Side-chain edits in a minibinder against a Roseobacteraceae dehydrogenase

The target is an NAD(P)-dependent dehydrogenase of the short-chain alcohol dehydrogenase family from Roseobacteraceae, possibly a single domain of it. The site combines loops and helices, with nonpolar patches and several basic side chains. All structures here are modelled, and the effects on binding are computed estimates that no experiment has tested.

Target sequence: MRYMHGRGANVVACDLNAEEGIALVAELGERAMFAKLDVTSDEEAAAVIAQVVAKFGTVHVCINCAGVAAPSKIIERDGNATSLDAYRRTIDINLVGTFNMLSKCAAQMAKNDLENGEERGVLINVASGAAYEGQIGQAAYASSKNGVIGLNLPAARELGRYGVRVNAIAPGLFGTPMVMSFDQKVIDSLIESCEAPKRVGRMEEFAHACAFLIENAYINGETLRVDAATRLKAR

Starting binder, 77 residues: SDFSASDFGSEEFKEEFKKAEEDLFQDAIDEGASPEEMRHLLGMFMMMSGNVFEYSEAVEYHQQLVNKYLDELEEDN

Co-folded model of the target and the binder:
């Protein structure tokens, strides 16, 4: 909490799912706002930006948390190729939606005064460890999150003239109340791939990584893995 | 055919999600996955279901998978 409040930044976290975004905002404090939206909608994204500006005067940080991890096959069990529509849905939300929010937030940030003569805003995208070690069933998810990683450097280079930085977090296995309520043998198997600490990550650890990217002005165009050195097996 | 992000909460999409999980689970069984590998796969499926299913719905469905596959598999090994 203190790392966000110490900057006095106006922060928006964007997600399709309210539960995780509300928890992140609770860790980030009173200058933070969660926005539930269809990130693929031009109209909804513009409306959220206007809402943030009305509430806070501007936006300094945008955290693009929206994503879906629907499993899919490439060849179905009946031998047919999988539906292209299933692949498109994941790409559209995870990658196109991230770009939509990145672009609109960056345009608003470009209007800000320079903080310390150097900065107008910070964009944080959420990638995944699956972008690096994608599993069977994750072709759409893994490729979409690798595309999010691929956005970082070209966006950082282009937006540097505005004092806007662009980074991503690649989280490992983070626990939700839902996951942690499940069969203990399943949870034990899940965390076996975590090297240290041997547990799922906590929301405050994710928020701390966000604060690090926000506060350290020399980090730009990069992806930070926050994953306890987890390396996922093929399945 | 057109789609939107709101389709990710539909009953049709939930059934599509479940089918993909069950097919991947069965593929792993067919390829000789160990009980430990099957538990890991189930854990990953649970973690990824949160953007599609309501909390209680996800827990109920994945508990059914445990009851169907993992308890019997462990007793046989």
């Amino acid at each position: 909490m203190r790392y966000m409040h110490g900057r006095g930044a106006n922060v928006v976290a964007c997600d399709l799912n309210a539960e995780e975004g509300i928890a992140l905002v609770a860790e980030l404090g009173e200058r933070a706002m969660f926005a539930k939206l269809d990130v693929t909608s031009d109209e909804e994204a513009a409306a959220v930006i206007a809402q943030v500006v009305a509430k806070f005067g501007t936006v300094h940080v945008c955290i693009n948390c929206a994503g879906v991890a629907a499993p899919s096959k490439i060849i179905e069990r009946d031998g047919n190729a999988t539906s292209l529509d299933a692949y498109r849905r994941t790409i559209d939300i995870n990658l196109v939606g991230t770009f939509n929010m990145l672009s609109k937030c960056a345009a608003q940030m470009a209007k800000n005064d320079l903080e310390n003569g150097e900065e107008r805003g910070v964009l944080i995208n959420v990638a995944s460890g699956a972008a690096y070690e994608g599993q069977i069933g994750q072709a759409a998810y893994a490729s979409s999150k690798n595309g999010v990683i691929g956005l970082n450097l070209p966006a950082a280079r282009e937006l540097g003239r505005y004092g806007v930085r662009v980074n991503a977090i690649a989280p490992g296995l983070f626990g939700t109340p839902m996951v942690m309520s499940f069969d203990q043998k399943v949870i034990d198997s899940l965390i076996e791939s975590c090297e240290a600490p041997k547990r799922v990550g906590r929301m405050e650890e994710f928020a701390h990584a966000c604060a690090f990217l926000i506060e350290n002005a020399y980090i730009n165009g990069e992806t930070l893995r926050v994953d306890a050195a987890t390396r996922l097996k093929a399945r | 055919s057109d789609f939107s992000a709101s389709d990710f909460g539909s009953e049709e999409f939930k059934e599509e999600f479940k089918k993909a999980e069950e097919d991947l689970f069965q593929d792993a069984i067919d390829e000789g996955a160990s009980p430990e590998e099957m538990r890991h796969l189930l854990g990953m499926f649970m973690m990824m279901s949160g953007n599609v299913f309501e909390y209680s719905e996800a827990v109920e469905y994945h508990q059914q998978l445990v009851n169907k596959y993992l308890d019997e598999l462990e007793e046989d090994n």

Binder helix 1 lies against target A70 and P71 and pairs acidic side chains with target K73, R77, R89 and R235. Helix 2 meets the target's hydrophobic L173, M178, F182 and L190, and helix 3 also covers part of that patch. Each variant is made from and compared with the baseline, the best design so far.

The variant L24A, E37W, Y55V is a much poorer predicted binder. A24 gives up leucine's contacts with target K73 and G137, and V55 keeps target M178 but loses P177. W37 newly reaches target R235, apparently too little to offset the shortened side chains.

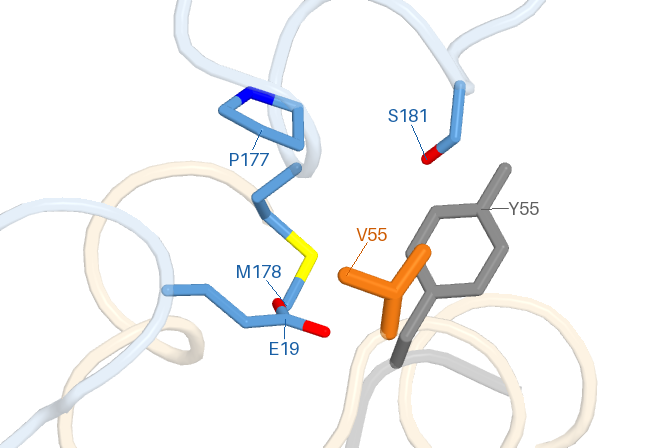
Y55V beside target E19, P177, M178 and S181, with the old side chain gray, the new one orange and target residues blue. Throughout, dashed lines are the polar contacts of just the one model drawn; the text follows the consensus of the predictions, so the two can differ.

For E31L with Q63I, the predicted effect is strongly negative. The binder can no longer be placed reliably on the target. E31 in helix 1 forms a salt bridge with target R235, whereas Q63 in helix 3 only grazes target F182, so the lost charge is the likelier cause.

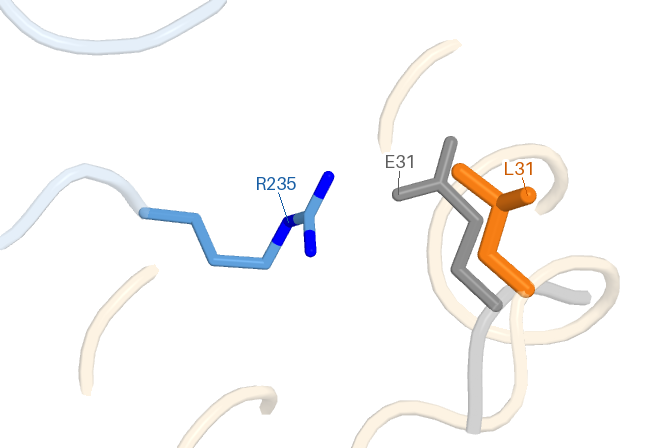
E31L beside target R235.

D27Y with E37S comes out far behind in the prediction, and its bound position is also uncertain. D27 in helix 1 pairs with target K73 and R77, which neutral tyrosine cannot do. Binder E37 has no stable partner, so suspicion falls mainly on D27Y.

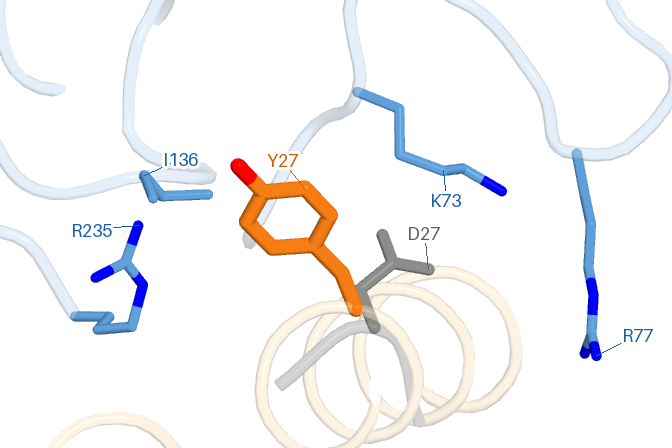
D27Y with target K73, R77, I136 and R235.

A5T, F8L and F13L together leave predicted binding about the same. In the binder's opening loop, T5 hydrogen-bonds to target D38 but loses I93, and L8 keeps target V68 while trading R89 and I93 for L16. L13 in helix 1 retains target R89 but not A70. These edits are not kept.

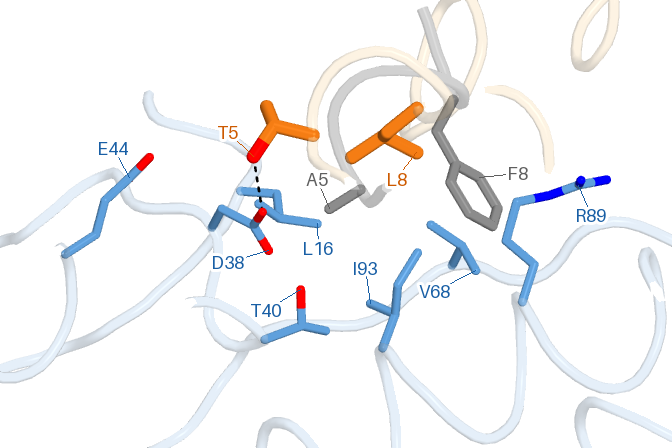
A5T and F8L with target L16, D38, V68, R89 and I93.

With E16D and D23E, the modelled interaction is essentially unchanged. Both helix 1 edits preserve charge. D16 still pairs with target R89, and the longer E23 gains a salt bridge to target K73 and a hydrogen bond to the R77 backbone. The added contacts bring no evident net benefit, and the starting design remains the baseline.

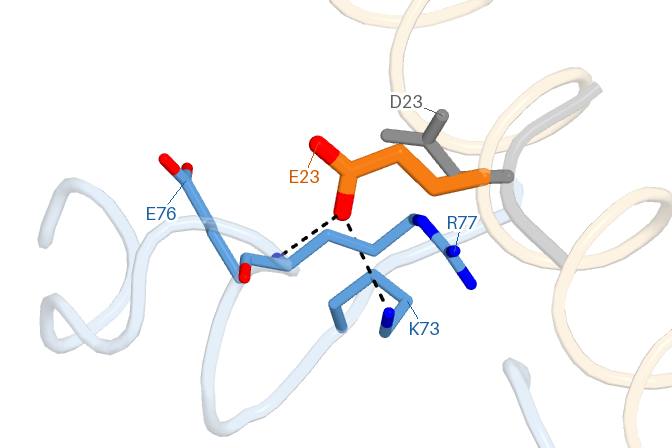
D23E near target K73, E76 and R77.

E21M with E54S comes out ahead in the prediction. In helix 1, E21 only brushes target P71, while methionine packs against it, a plausible match for the nonpolar proline ring. Binder loop position 54 has no lasting contact before or after. Elsewhere, binder H40 gains a hydrogen bond to target Q135. Both edits enter the baseline.

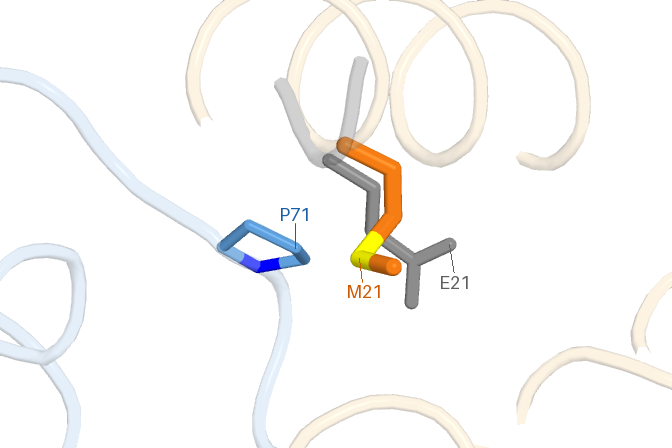
E21M beside target P71.

M44A with E74Q is expected to hurt. M44 in helix 2 rests against target L173, L190 and L232, while alanine hardly reaches the surface. Q74 in helix 3 drops the salt bridge to target K185. Either the lost hydrophobic packing or the lost charge pair could be responsible.

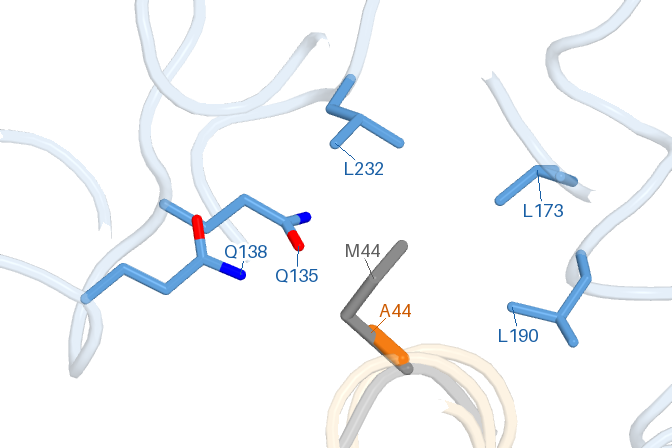
M44A with target Q135, L173, L190 and L232.

The predicted effect of A5Y, L24Y and D27V is negative. Y5 shifts from target D38 to K36, and Y24 adds contacts with target K73 and I136, including a hydrogen bond to the latter's backbone. V27 still touches target R77 but cannot form salt bridges with it or K73, which may outweigh those gains.

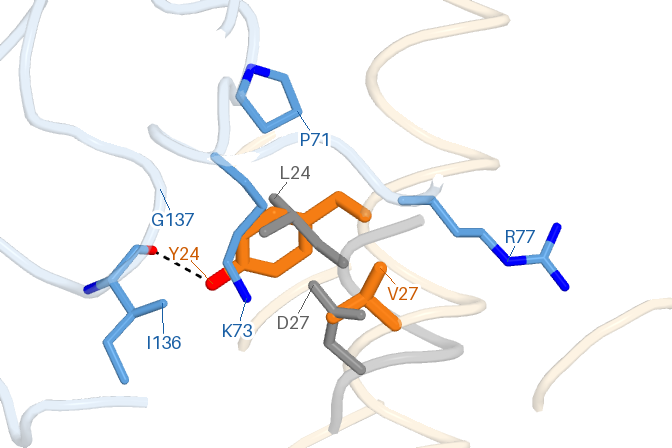
L24Y and D27V with target P71, K73, R77, I136 and G137.

F3Y with F8L comes out about level in the prediction and is not kept. Y3 leaves target R89 and only skims T40, while L8 holds target V68 and I93 but loses R89. The binder's opening loop again appears tolerant of change.

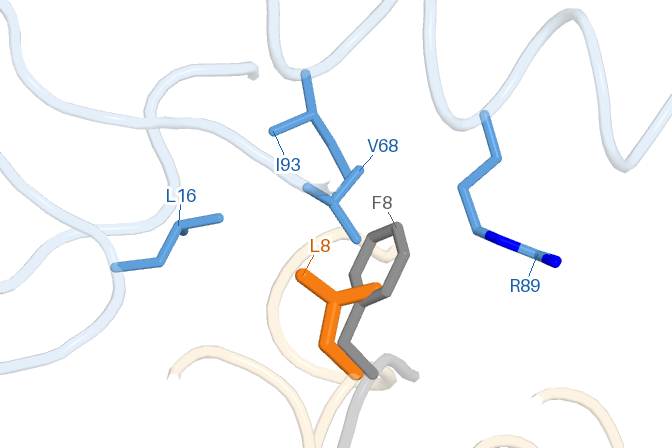
F8L with target L16, V68, R89 and I93.

Combining F13M, L24F and F53W gives a better predicted binder, which becomes the baseline. F24 keeps target P71 and G137 and extends to K73 and I136, suggesting that an aromatic ring fills this space better than leucine. M13 stays on target R89, and W53, in a loop, hydrogen-bonds through its backbone to target N17. No single edit can be given the credit.

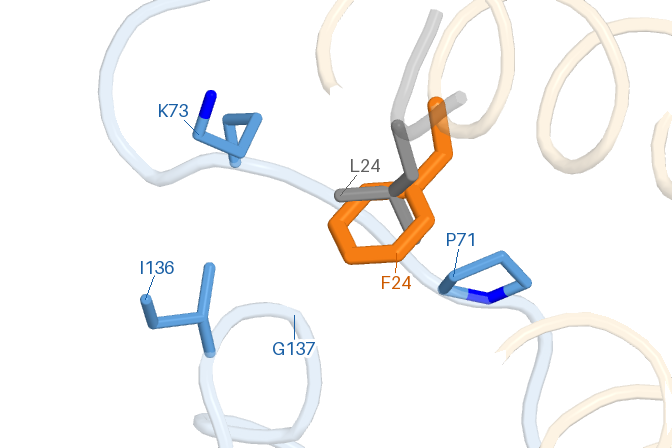
L24F among target P71, K73, I136 and G137.

With F3G and D27R, the modelled interaction gets weaker. Binder position 3 has no persistent contact in either design. R27 hydrogen-bonds to the backbone of target I75, but it removes the salt bridges to target K73 and R77 and sets a positive charge near K73. The charge reversal is the probable cause.

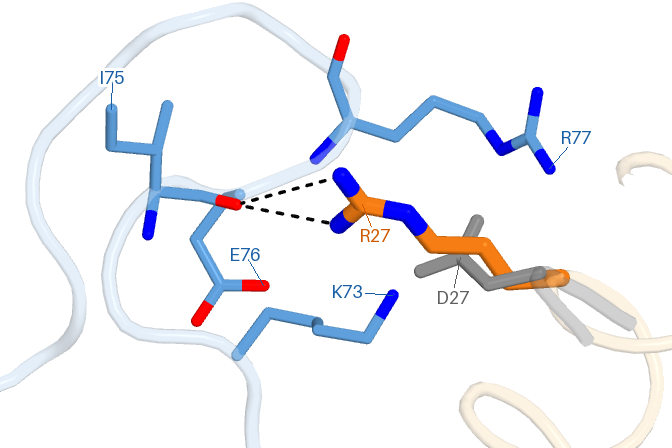
D27R near target K73, I75, E76 and R77.

A28V with M46D is expected to hurt considerably. V28 in helix 1 loses only a marginal contact with target R235. D46 in helix 2 remains against target F182, where a carboxylate probably pays for shedding water without gaining a charged partner. Binder M48 also loses its backbone hydrogen bond with target A69.

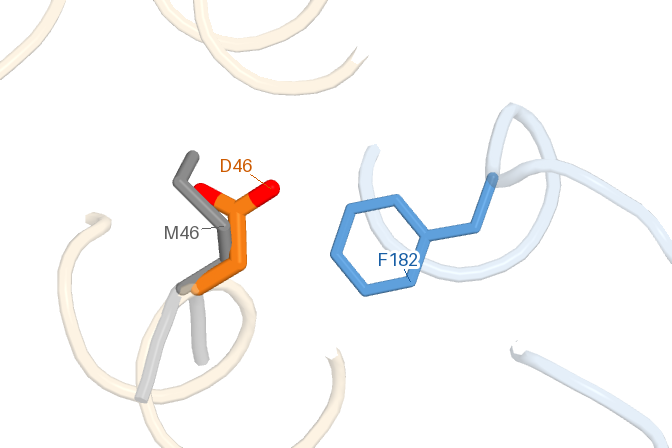
M46D beside target F182.

For M47I with S49A, the predicted effect is positive, and both helix 2 edits are carried forward. I47 keeps target V179 and F182 but releases L173 and L190, and A49, like serine, only brushes target V68 and A69. These contacts do not explain the gain. The helix may sit better, since binder M44 picks up target L173, and binder E36 and H40 gain backbone hydrogen bonds to target S189. Alanine also generally favors helices more than serine does.

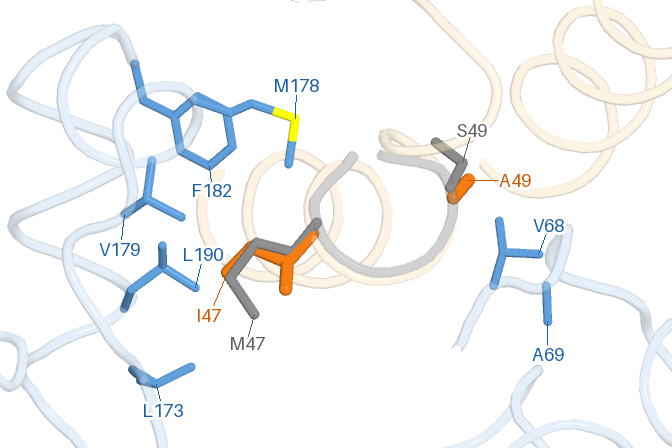
M47I and S49A with target V68, A69, L173, V179, F182 and L190.

The variant F24M, M46F, G50V falls far behind in the prediction. M24 trades target I136 for S72. In helix 2, F46 keeps target F182 but loses M178, which V50 now contacts. The added bulk may displace this helix, as the backbone hydrogen bonds to target S189 disappear, though losing the ring at binder position 24 may also matter.

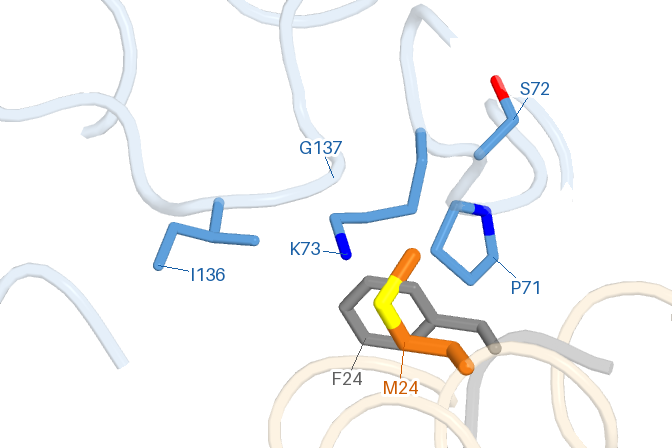
F24M among target P71, S72, K73, I136 and G137.

F3Y, S4T and E31K make a much poorer predicted binder, with no dependable bound arrangement. Binder F3 and S4 have no regular partners in the baseline, but E31 pairs with target K73 and R235. Lysine would face these with a like charge, so the result, like that of the variant carrying E31L, suggests that an acid belongs here.

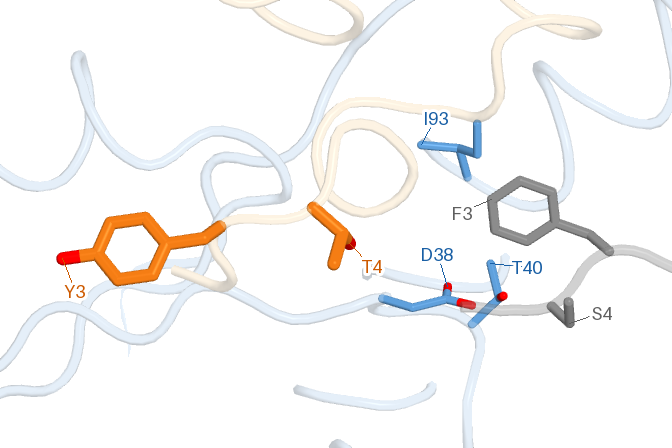
F3Y and S4T, laid onto the baseline's pose, with target D38, T40 and I93.

With M46K and M48K, the modelled interaction gets much weaker, and the binder's placement is unresolved. In the baseline, M46 lies on target M178 and F182, and M48 nestles among target A69, A70, P71, Q138 and Y141. Lysine resembles methionine in length, but its charge is probably costly in such close-packed surroundings.

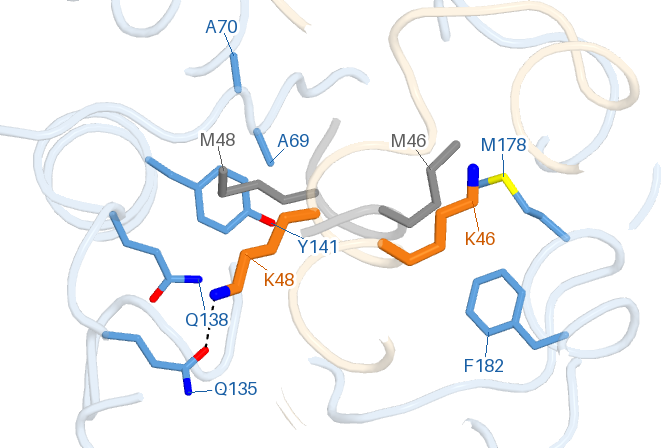
M46K and M48K with target A69, A70, Q138, Y141, M178 and F182.

The best design carries F13M, E21M, L24F, M47I, S49A, F53W and E54S. It is a far better predicted binder than the starting design, and its interface is modelled with confidence.

Final sequence: SDFSASDFGSEEMKEEFKKAMEDFFQDAIDEGASPEEMRHLLGMFMIMAGNVWSYSEAVEYHQQLVNKYLDELEEDN

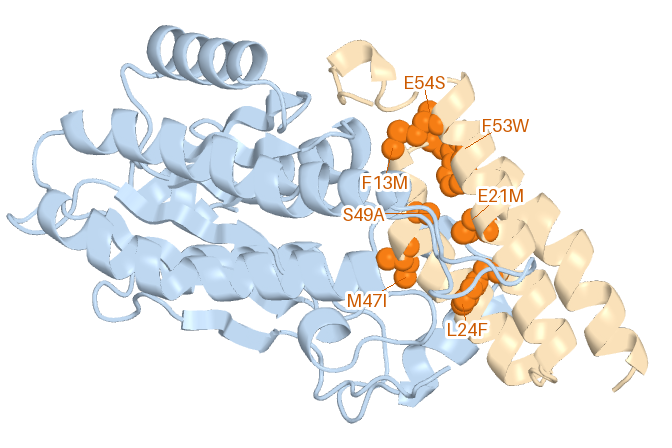
The whole final complex, with the target pale blue, the binder pale orange and side chains that differ from the start as orange spheres.

The predictions favor a hydrophobic binding face supported by acidic side chains. On binder helix 2, they favor M44 against target L173, L190 and L232, M46 and I47 around target F182, and M48 against the target loop from A69 to P71, with a small alanine at 49. On helix 1, they favor nonpolar M21 on target P71 and aromatic F24 between target P71 and I136. Acids are preferred at binder positions 27 and 31, facing target K73, R77 and R235. Because every variant combines edits, these preferences are inferences.

The binder's opening loop tolerates several substitutions, and positions 16 and 23 accept either acid. The predictions argue against removing or reversing the charge at binder 27 or 31, shrinking 24 or 44 to alanine, adding bulk at 46 and 50 together, and placing charged side chains at 46 or 48.